The binder covers a surface of a DUF3093 domain-containing protein from an Actinomycetes bacterium, made up of helical residues, a little strand, and loops bearing arginines and aromatic rings. The binder is a 93-residue miniprotein.

Target: MVIEIDENEVRINAAHIEHKYLGEVKVLDIQEMRYARGRDADPSAFLAIRFWSPRGVLVRVKDSRDSTPYWLISSKRGDELAKAIG

Starting binder: GIELLLKVPKDFYKQAFKDVKKYMYMLKDDNLSDEELLKIADKVDKLVDKFVKEGYSEETVEELMDLMYFYYVLKFPNLYIYYDDDYVYFYQN

In silico complex, binder last:
């Protein structure tokens, strides 16, 4: 899984979204990530995860035309990722 | 439309599913501790390393394991599996 972030957008593999469409970013602890990738997983969300990875971030989507409520992203460095998304 | 996400040899799929199945379903248990979750992560990481040593790309192995989780555990309604004699295919609608 390749994650790239520049001043215009966040790209994960073939998917991309401009920063202006991203809202609140939450760094998840181990239990929060477990719930987010399991019982609390929204089938409409964009899941950029490894199902066994214990840590990640949740990024809200703030585009009323986009049915995607959030992106869930596996990351060992969630605070660095959250800062880069902004 | 319908998009092909992954195509893998059937024997690889069967072995990967057999090896990872219990870990996929353990994550449904709400009572797992942080230590137990870290142990599951380590076990699956070692399974990935095993398949990489057998000659599969790390990205293909990890993607297959995630797609199996999305299909069997999360039961995403837009994710489909197709089989022929030699391959397993994951599609998204």
């Amino acid at each position: 899984m390749v994650i790239e972030i520049d001043e215009n957008e966040v790209r994960i593999n073939a998917a991309h979204i401009e920063h202006k469409y991203l809202g609140e970013v939450k760094v998840l602890d181990i239990q929060e990530m477990r719930y987010a990738r399991g019982r609390d997983a929204d089938p409409s969300a964009f899941l950029a995860i490894r199902f066994w990875s214990p840590r990640g971030v949740l990024v809200r989507v703030k585009d009323s035309r986009d049915s995607t409520p959030y992106w869930l992203i596996s990351s060992k460095r969630g605070d660095e990722l959250a800062k880069a998304i902004g | 439309g319908i998009e092909l996400l992954l195509k893998v040899p059937k024997d690889f799929y069967k072995q990967a599913f057999k090896d990872v199945k219990k870990y996929m379903y353990m994550l449904k248990d709400d009572n797992l501790s942080d230590e137990e979750l870290l142990k599951i992560a380590d076990k699956v990481d070692k399974l990935v390393d095993k398949f990489v040593k057998e000659g599969y790309s790390e990205e293909t192995v990890e993607e297959l394991m995630d797609l199996m989780y999305f299909y069997y555990v999360l039961k995403f309604p837009n994710l489909y599996i197709y089989y022929d004699d030699d391959y397993v295919y994951f599609y998204q609608n």

All structures and changes in binding described here are computed, not measured. Each variant makes one substitution in the parent, the best binder so far. Residues given in three-letter form are the target's unless marked as the binder's.

Is the glutamate 62 to alanine variant a stronger binder than the parent? This glutamate, in the binder's third helix, lies against Arg50 and Trp52 and forms a salt bridge with Arg50.

Prediction: Yes, stronger. Alanine gives up the salt bridge but still touches both residues. A charged group beside the tryptophan ring may cost more than the bridge repays. This variant becomes the parent.

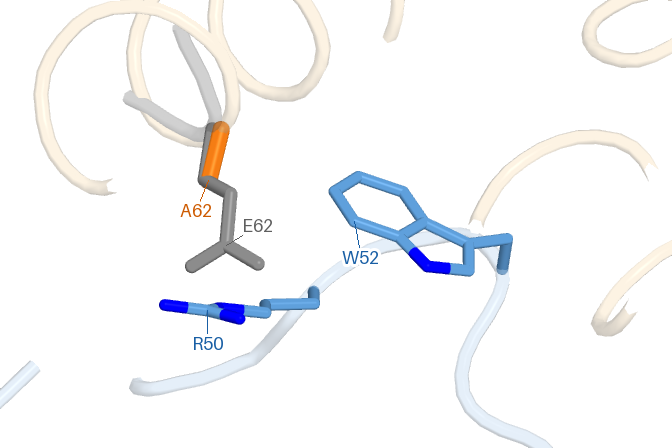
Glutamate 62 to alanine beside Arg50 and Trp52, with the old side chain gray, the new one orange and target residues blue. Each close-up shows one of several predicted models, with close polar atoms joined by dashes; some don't hold up in repeat predictions, and the text doesn't count them.

Does changing aspartate 66 to asparagine make the binder hold the target more strongly? One turn along the same helix, the aspartate touches Arg50 and hydrogen-bonds to the Phe51 backbone.

Prediction: Yes, it appears to bind more strongly. Asparagine bonds to the backbones of both Ile49 and Phe51. Elsewhere, binder Glu58 settles against Arg50, while binder Asp30 loses a salt bridge to Arg39. A neutral side chain is probably easier to bury against this loop. The new parent carries both substitutions.

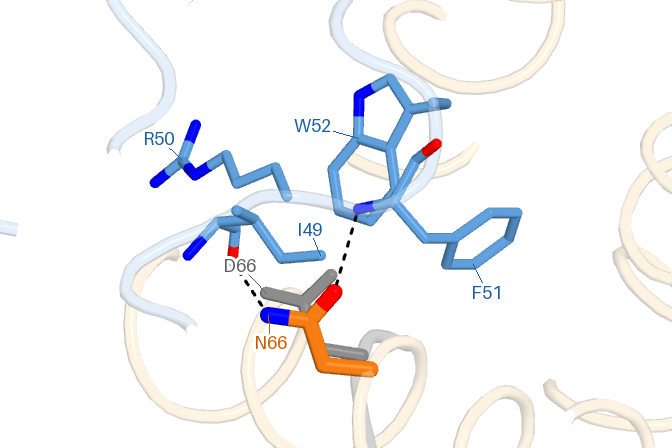
Aspartate 66 to asparagine, with Ile49, Arg50, Phe51 and Trp52.

After changing phenylalanine 76 to aspartate, does the binder attach better than before? The ring sits in a binder loop and rests on Pro43 and Leu47.

Prediction: No, it attaches less well. Aspartate finds no lasting contact, and binder Glu58 leaves Arg50. A short, charged group is likely a poor partner for this nonpolar patch.

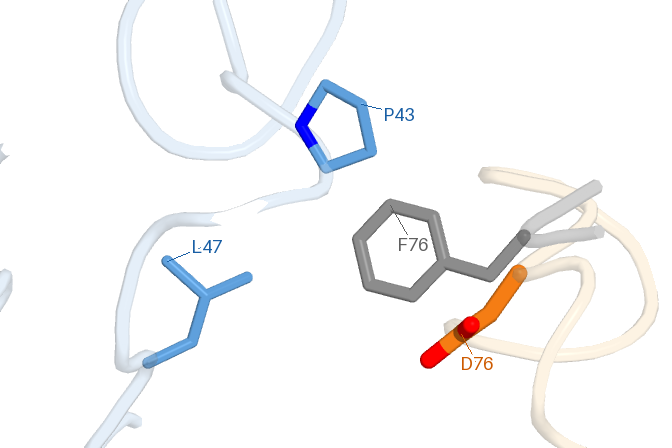
Phenylalanine 76 to aspartate, with Pro43 and Leu47.

Is leucine 74 to phenylalanine beneficial, detrimental or neutral? The leucine, late in the third helix, lies against Gly38.

Prediction: Detrimental. Phenylalanine keeps that contact and reaches Ala41 too, so the contacts alone do not explain the loss. A rigid ring may fit this loop less comfortably.

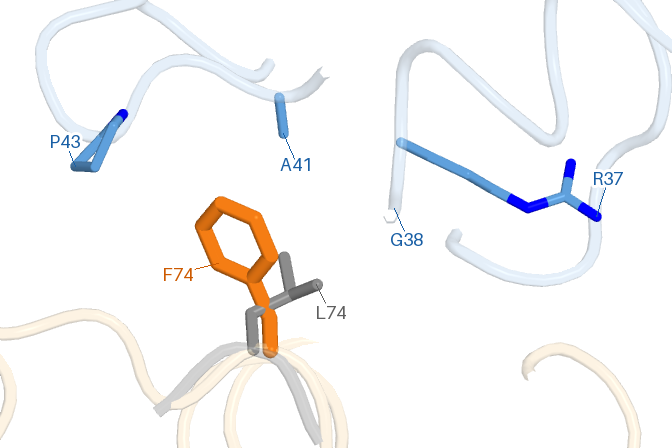
Leucine 74 to phenylalanine, with Arg37, Gly38, Ala41 and Pro43.

How does the leucine 74 to tyrosine variant bind compared with the parent? It replaces the same leucine over Gly38.

Prediction: It binds more weakly. Tyrosine touches Gly38 and Arg39 and hydrogen-bonds to the Arg39 backbone, but binder Leu27 and Tyr69 lose their contacts with Arg37. Both rings fare worse, suggesting that aromatic bulk is awkward here. Leucine stays.

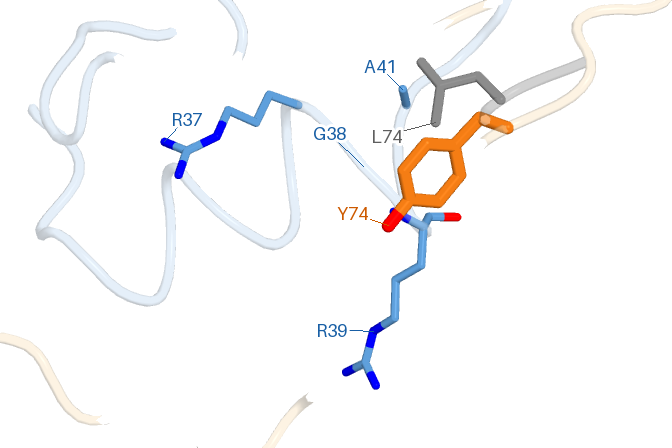
Leucine 74 to tyrosine, with Arg37, Gly38, Arg39 and Ala41.

Does phenylalanine 70 to isoleucine give a better, worse or equivalent binder? This third-helix ring covers Leu47 and Ile49.

Prediction: Equivalent. Isoleucine makes no persistent contact, and the binder's Ala41 and Glu58 lose their packing on Pro54 and Arg50. However, binder Asn66 now leans on Ile49, and binder Leu74 and Phe76 reach the target's Ala41, which may compensate. The parent is kept.

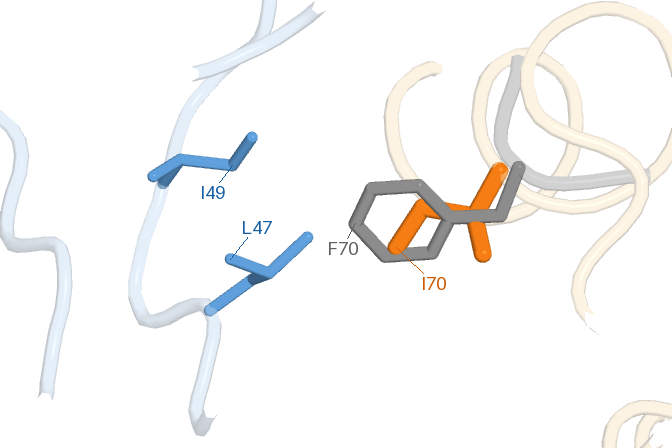
Phenylalanine 70 to isoleucine, with Leu47 and Ile49.

Is the aspartate 45 to glutamate variant stronger than the parent? From the second helix, the aspartate hydrogen-bonds to Trp52.

Prediction: No, equivalent. Glutamate keeps the bond and also rests against Trp52, while binder Leu27 slips off Arg37. Either acid seems able to serve here, and aspartate stays.

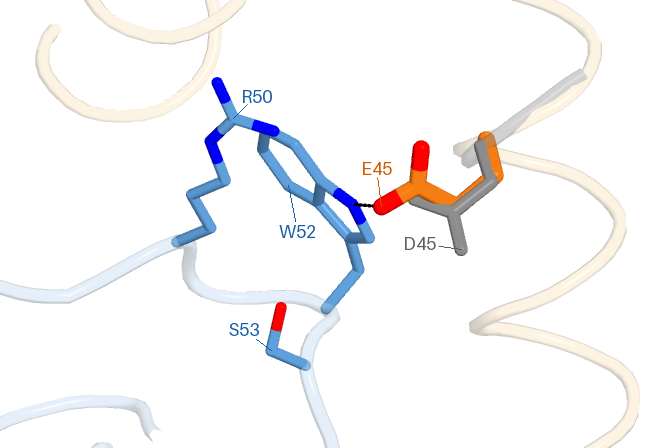
Aspartate 45 to glutamate, with Arg50, Trp52 and Ser53.

Does changing alanine 41 to serine strengthen binding? This second-helix alanine touches Pro54.

Prediction: No, it appears comparable. Serine trades that contact for a hydrogen bond to the Trp52 backbone, apparently an even exchange. It is not carried forward.

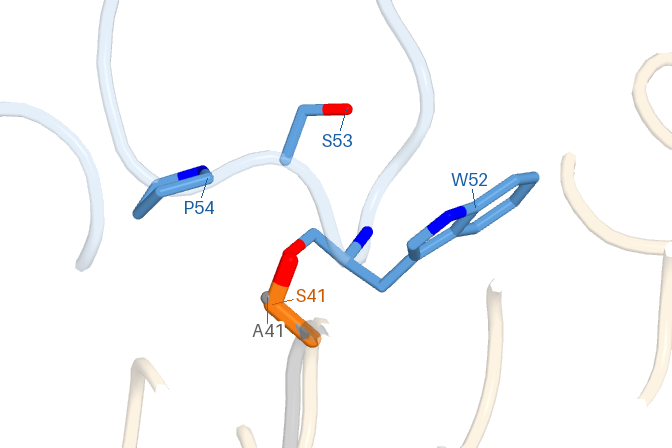
Alanine 41 to serine, with Trp52, Ser53 and Pro54.

With methionine 65 changed to tryptophan, does the binder attach better? The methionine extends from the third helix onto Trp52.

Prediction: No, about as before. The new ring meets both Phe51 and Trp52, but binder Ala62 loses touch with Trp52, so the gain and loss may cancel. Methionine stays.

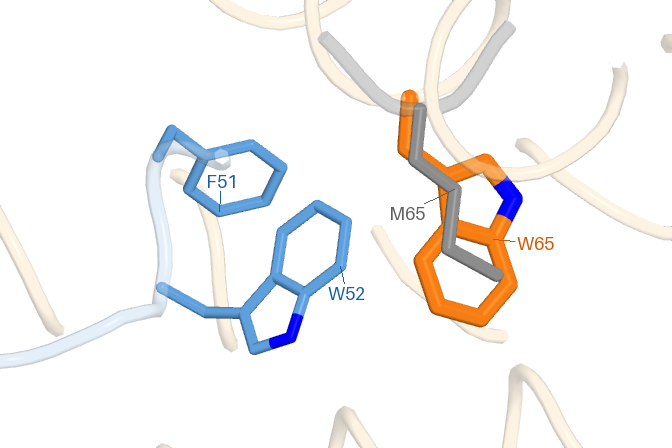
Methionine 65 to tryptophan, with Phe51 and Trp52.

Which label suits proline 77 to tryptophan: beneficial, detrimental or neutral? The proline, in a binder loop, sits against Pro43.

Prediction: Neutral. Tryptophan only grazes Pro43, so its large surface seems to go unused. New contacts from binder Ala41 to Trp52 and from binder Phe76 to the target's Ala41 bring no net gain, and the parent stands.

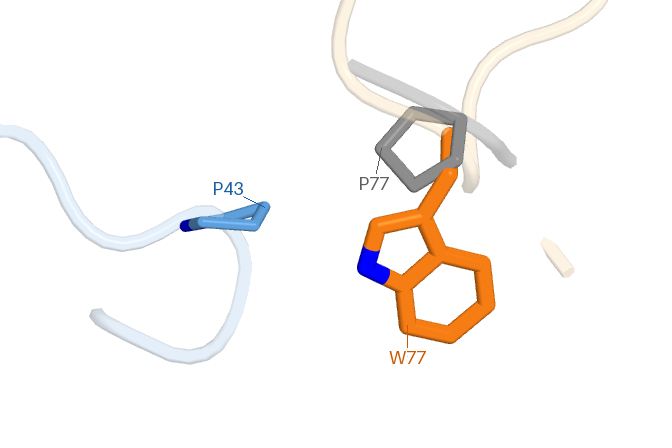
Proline 77 to tryptophan, with Pro43.

How does the leucine 37 to phenylalanine variant compare with the parent? This second-helix leucine nestles against Ile30 and Arg34 on the target's helical stretch.

Prediction: It binds more weakly. The ring leaves Ile30 and touches Arg34, Arg37, Trp52 and Pro54. Nearby contacts reshuffle: binder Val20 loses Phe51, binder Leu27 moves from Arg37 to Trp52, and a backbone bond to Arg34 passes from binder Asp29 to Leu32. The extra bulk probably disturbs the fit, and leucine is retained.

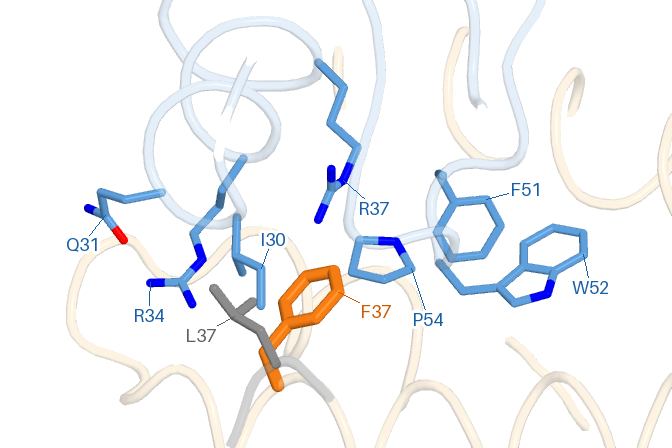
Leucine 37 to phenylalanine, with Ile30, Gln31, Arg34, Arg37, Phe51, Trp52 and Pro54.

Does alanine 62 to isoleucine make a better, worse or equivalent binder? The alanine introduced earlier contacts Arg50 and Trp52.

Prediction: Equivalent. Isoleucine touches the same pair, while binder Glu58 comes off Arg50. The earlier gain therefore seems to owe more to removing the charge than to small size. Alanine stays.

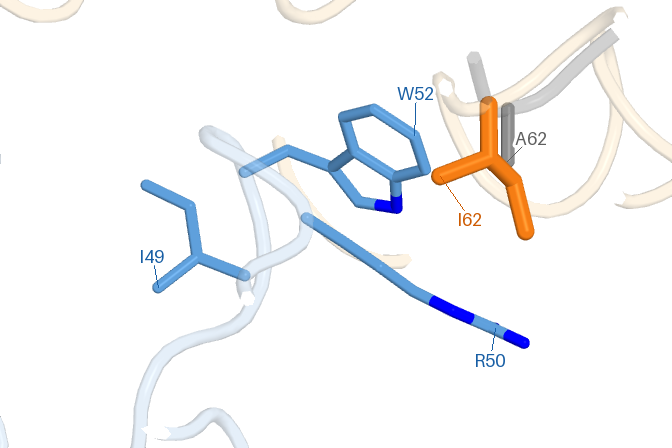
Alanine 62 to isoleucine, with Ile49, Arg50 and Trp52.

Is the asparagine 66 to valine variant a stronger binder? The asparagine hydrogen-bonds to the Ile49 and Phe51 backbones.

Prediction: No, equivalent. Valine cannot make those side-chain bonds and rests on Trp52 instead. Contacts shift elsewhere too, with binder Leu27 gaining Trp52 and binder Asp30 losing its salt bridge to Arg34. Being uncharged may matter more here than any particular bond. Asparagine is kept.

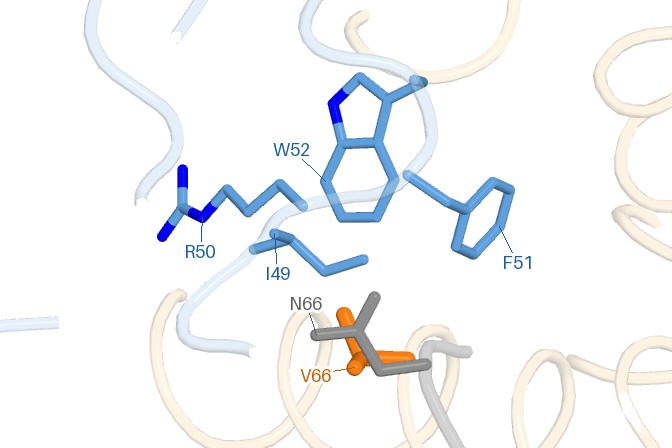
Asparagine 66 to valine, with Ile49, Arg50, Phe51 and Trp52.

Does the proline 77 to asparagine variant bind more strongly? The loop proline's only partner is Pro43.

Prediction: No, it appears comparable. Asparagine has no stable partner, and binder Leu27 loses Arg37. As with tryptophan, this suggests that position 77 contributes little. The parent is unchanged.

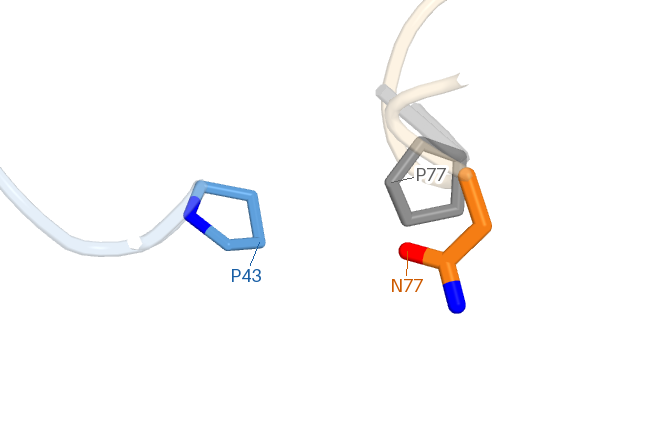
Proline 77 to asparagine, with Pro43.

Does the binder attach better after aspartate 30 is changed to proline? In the loop between the first two helices, this aspartate holds Arg34 through a backbone hydrogen bond and a salt bridge.

Prediction: No, about as before. Proline keeps the backbone bond, while the salt bridge goes, as does the contact of binder Leu27 with Arg37. The bridge appears dispensable, though the substitution is not adopted.

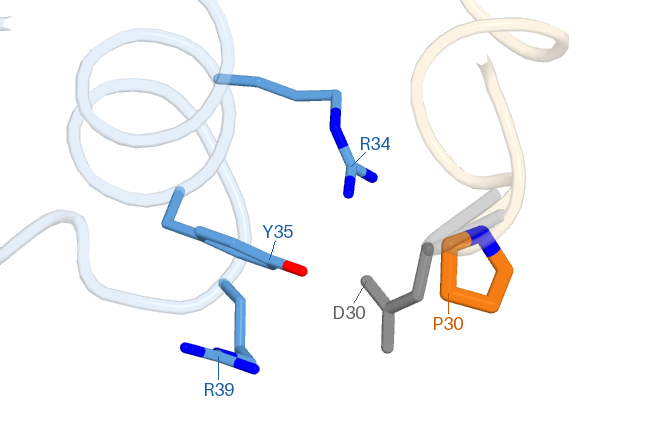
Aspartate 30 to proline, with Arg34, Tyr35 and Arg39.

Is leucine 38 to lysine beneficial, detrimental or neutral? This second-helix leucine spans Ile30 and Pro54.

Prediction: Neutral. Lysine still touches Ile30 but loses Pro54 and brings its positive charge near Arg55. Among other shifts, binder Ala41 moves from Pro54 to Trp52. The flexible lysine chain may replace enough of the packing while its tip stays in water. Leucine stays.

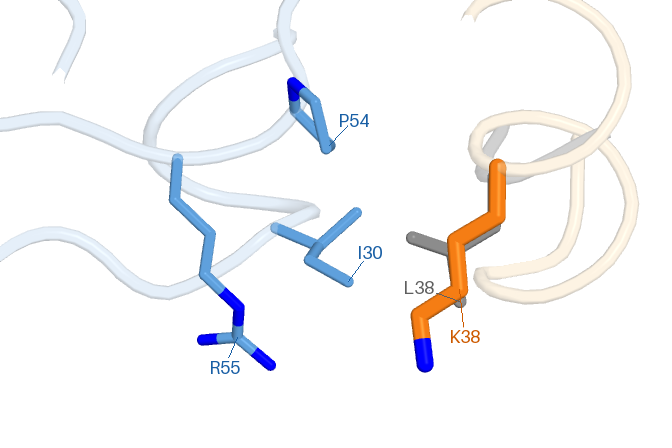
Leucine 38 to lysine, with Ile30, Pro54 and Arg55.

The best design overall carries glutamate 62 to alanine and aspartate 66 to asparagine. It is predicted to bind far better than the starting binder, with a confidently modelled interface.

Final binder: GIELLLKVPKDFYKQAFKDVKKYMYMLKDDNLSDEELLKIADKVDKLVDKFVKEGYSEETVAELMNLMYFYYVLKFPNLYIYYDDDYVYFYQN

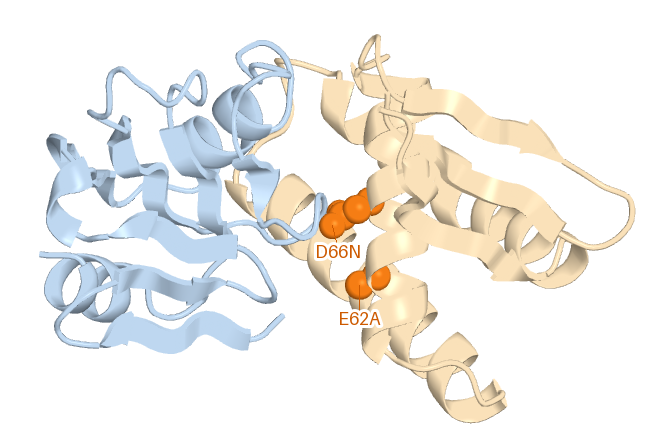
The final complex, with the target pale blue, the binder pale orange and the side chains that differ from the start as orange spheres.

The predictions favor uncharged side chains facing the target loop from Ile49 to Trp52: alanine or isoleucine at binder position 62, and asparagine or valine at 66. Acids at these positions are best avoided, despite the nearby Arg50. Around them, the modelled interface covers Phe51 with binder Val20, Met24, Leu27 and Tyr69, and Trp52 with binder Val44, Val48 and Met65, while either acid at 45 supplies a hydrogen bond to Trp52.

The predictions also favor phenylalanine over aspartate at binder position 76, against Pro43 and Leu47, and leucine over an aromatic ring at 37 and 74, against the target's helical stretch and Gly38. Binder positions 30, 38, 41, 65, 70 and 77 tolerate the substitutions tried without gaining from them. On this surface, extra bulk or an added contact is not in itself expected to tighten binding.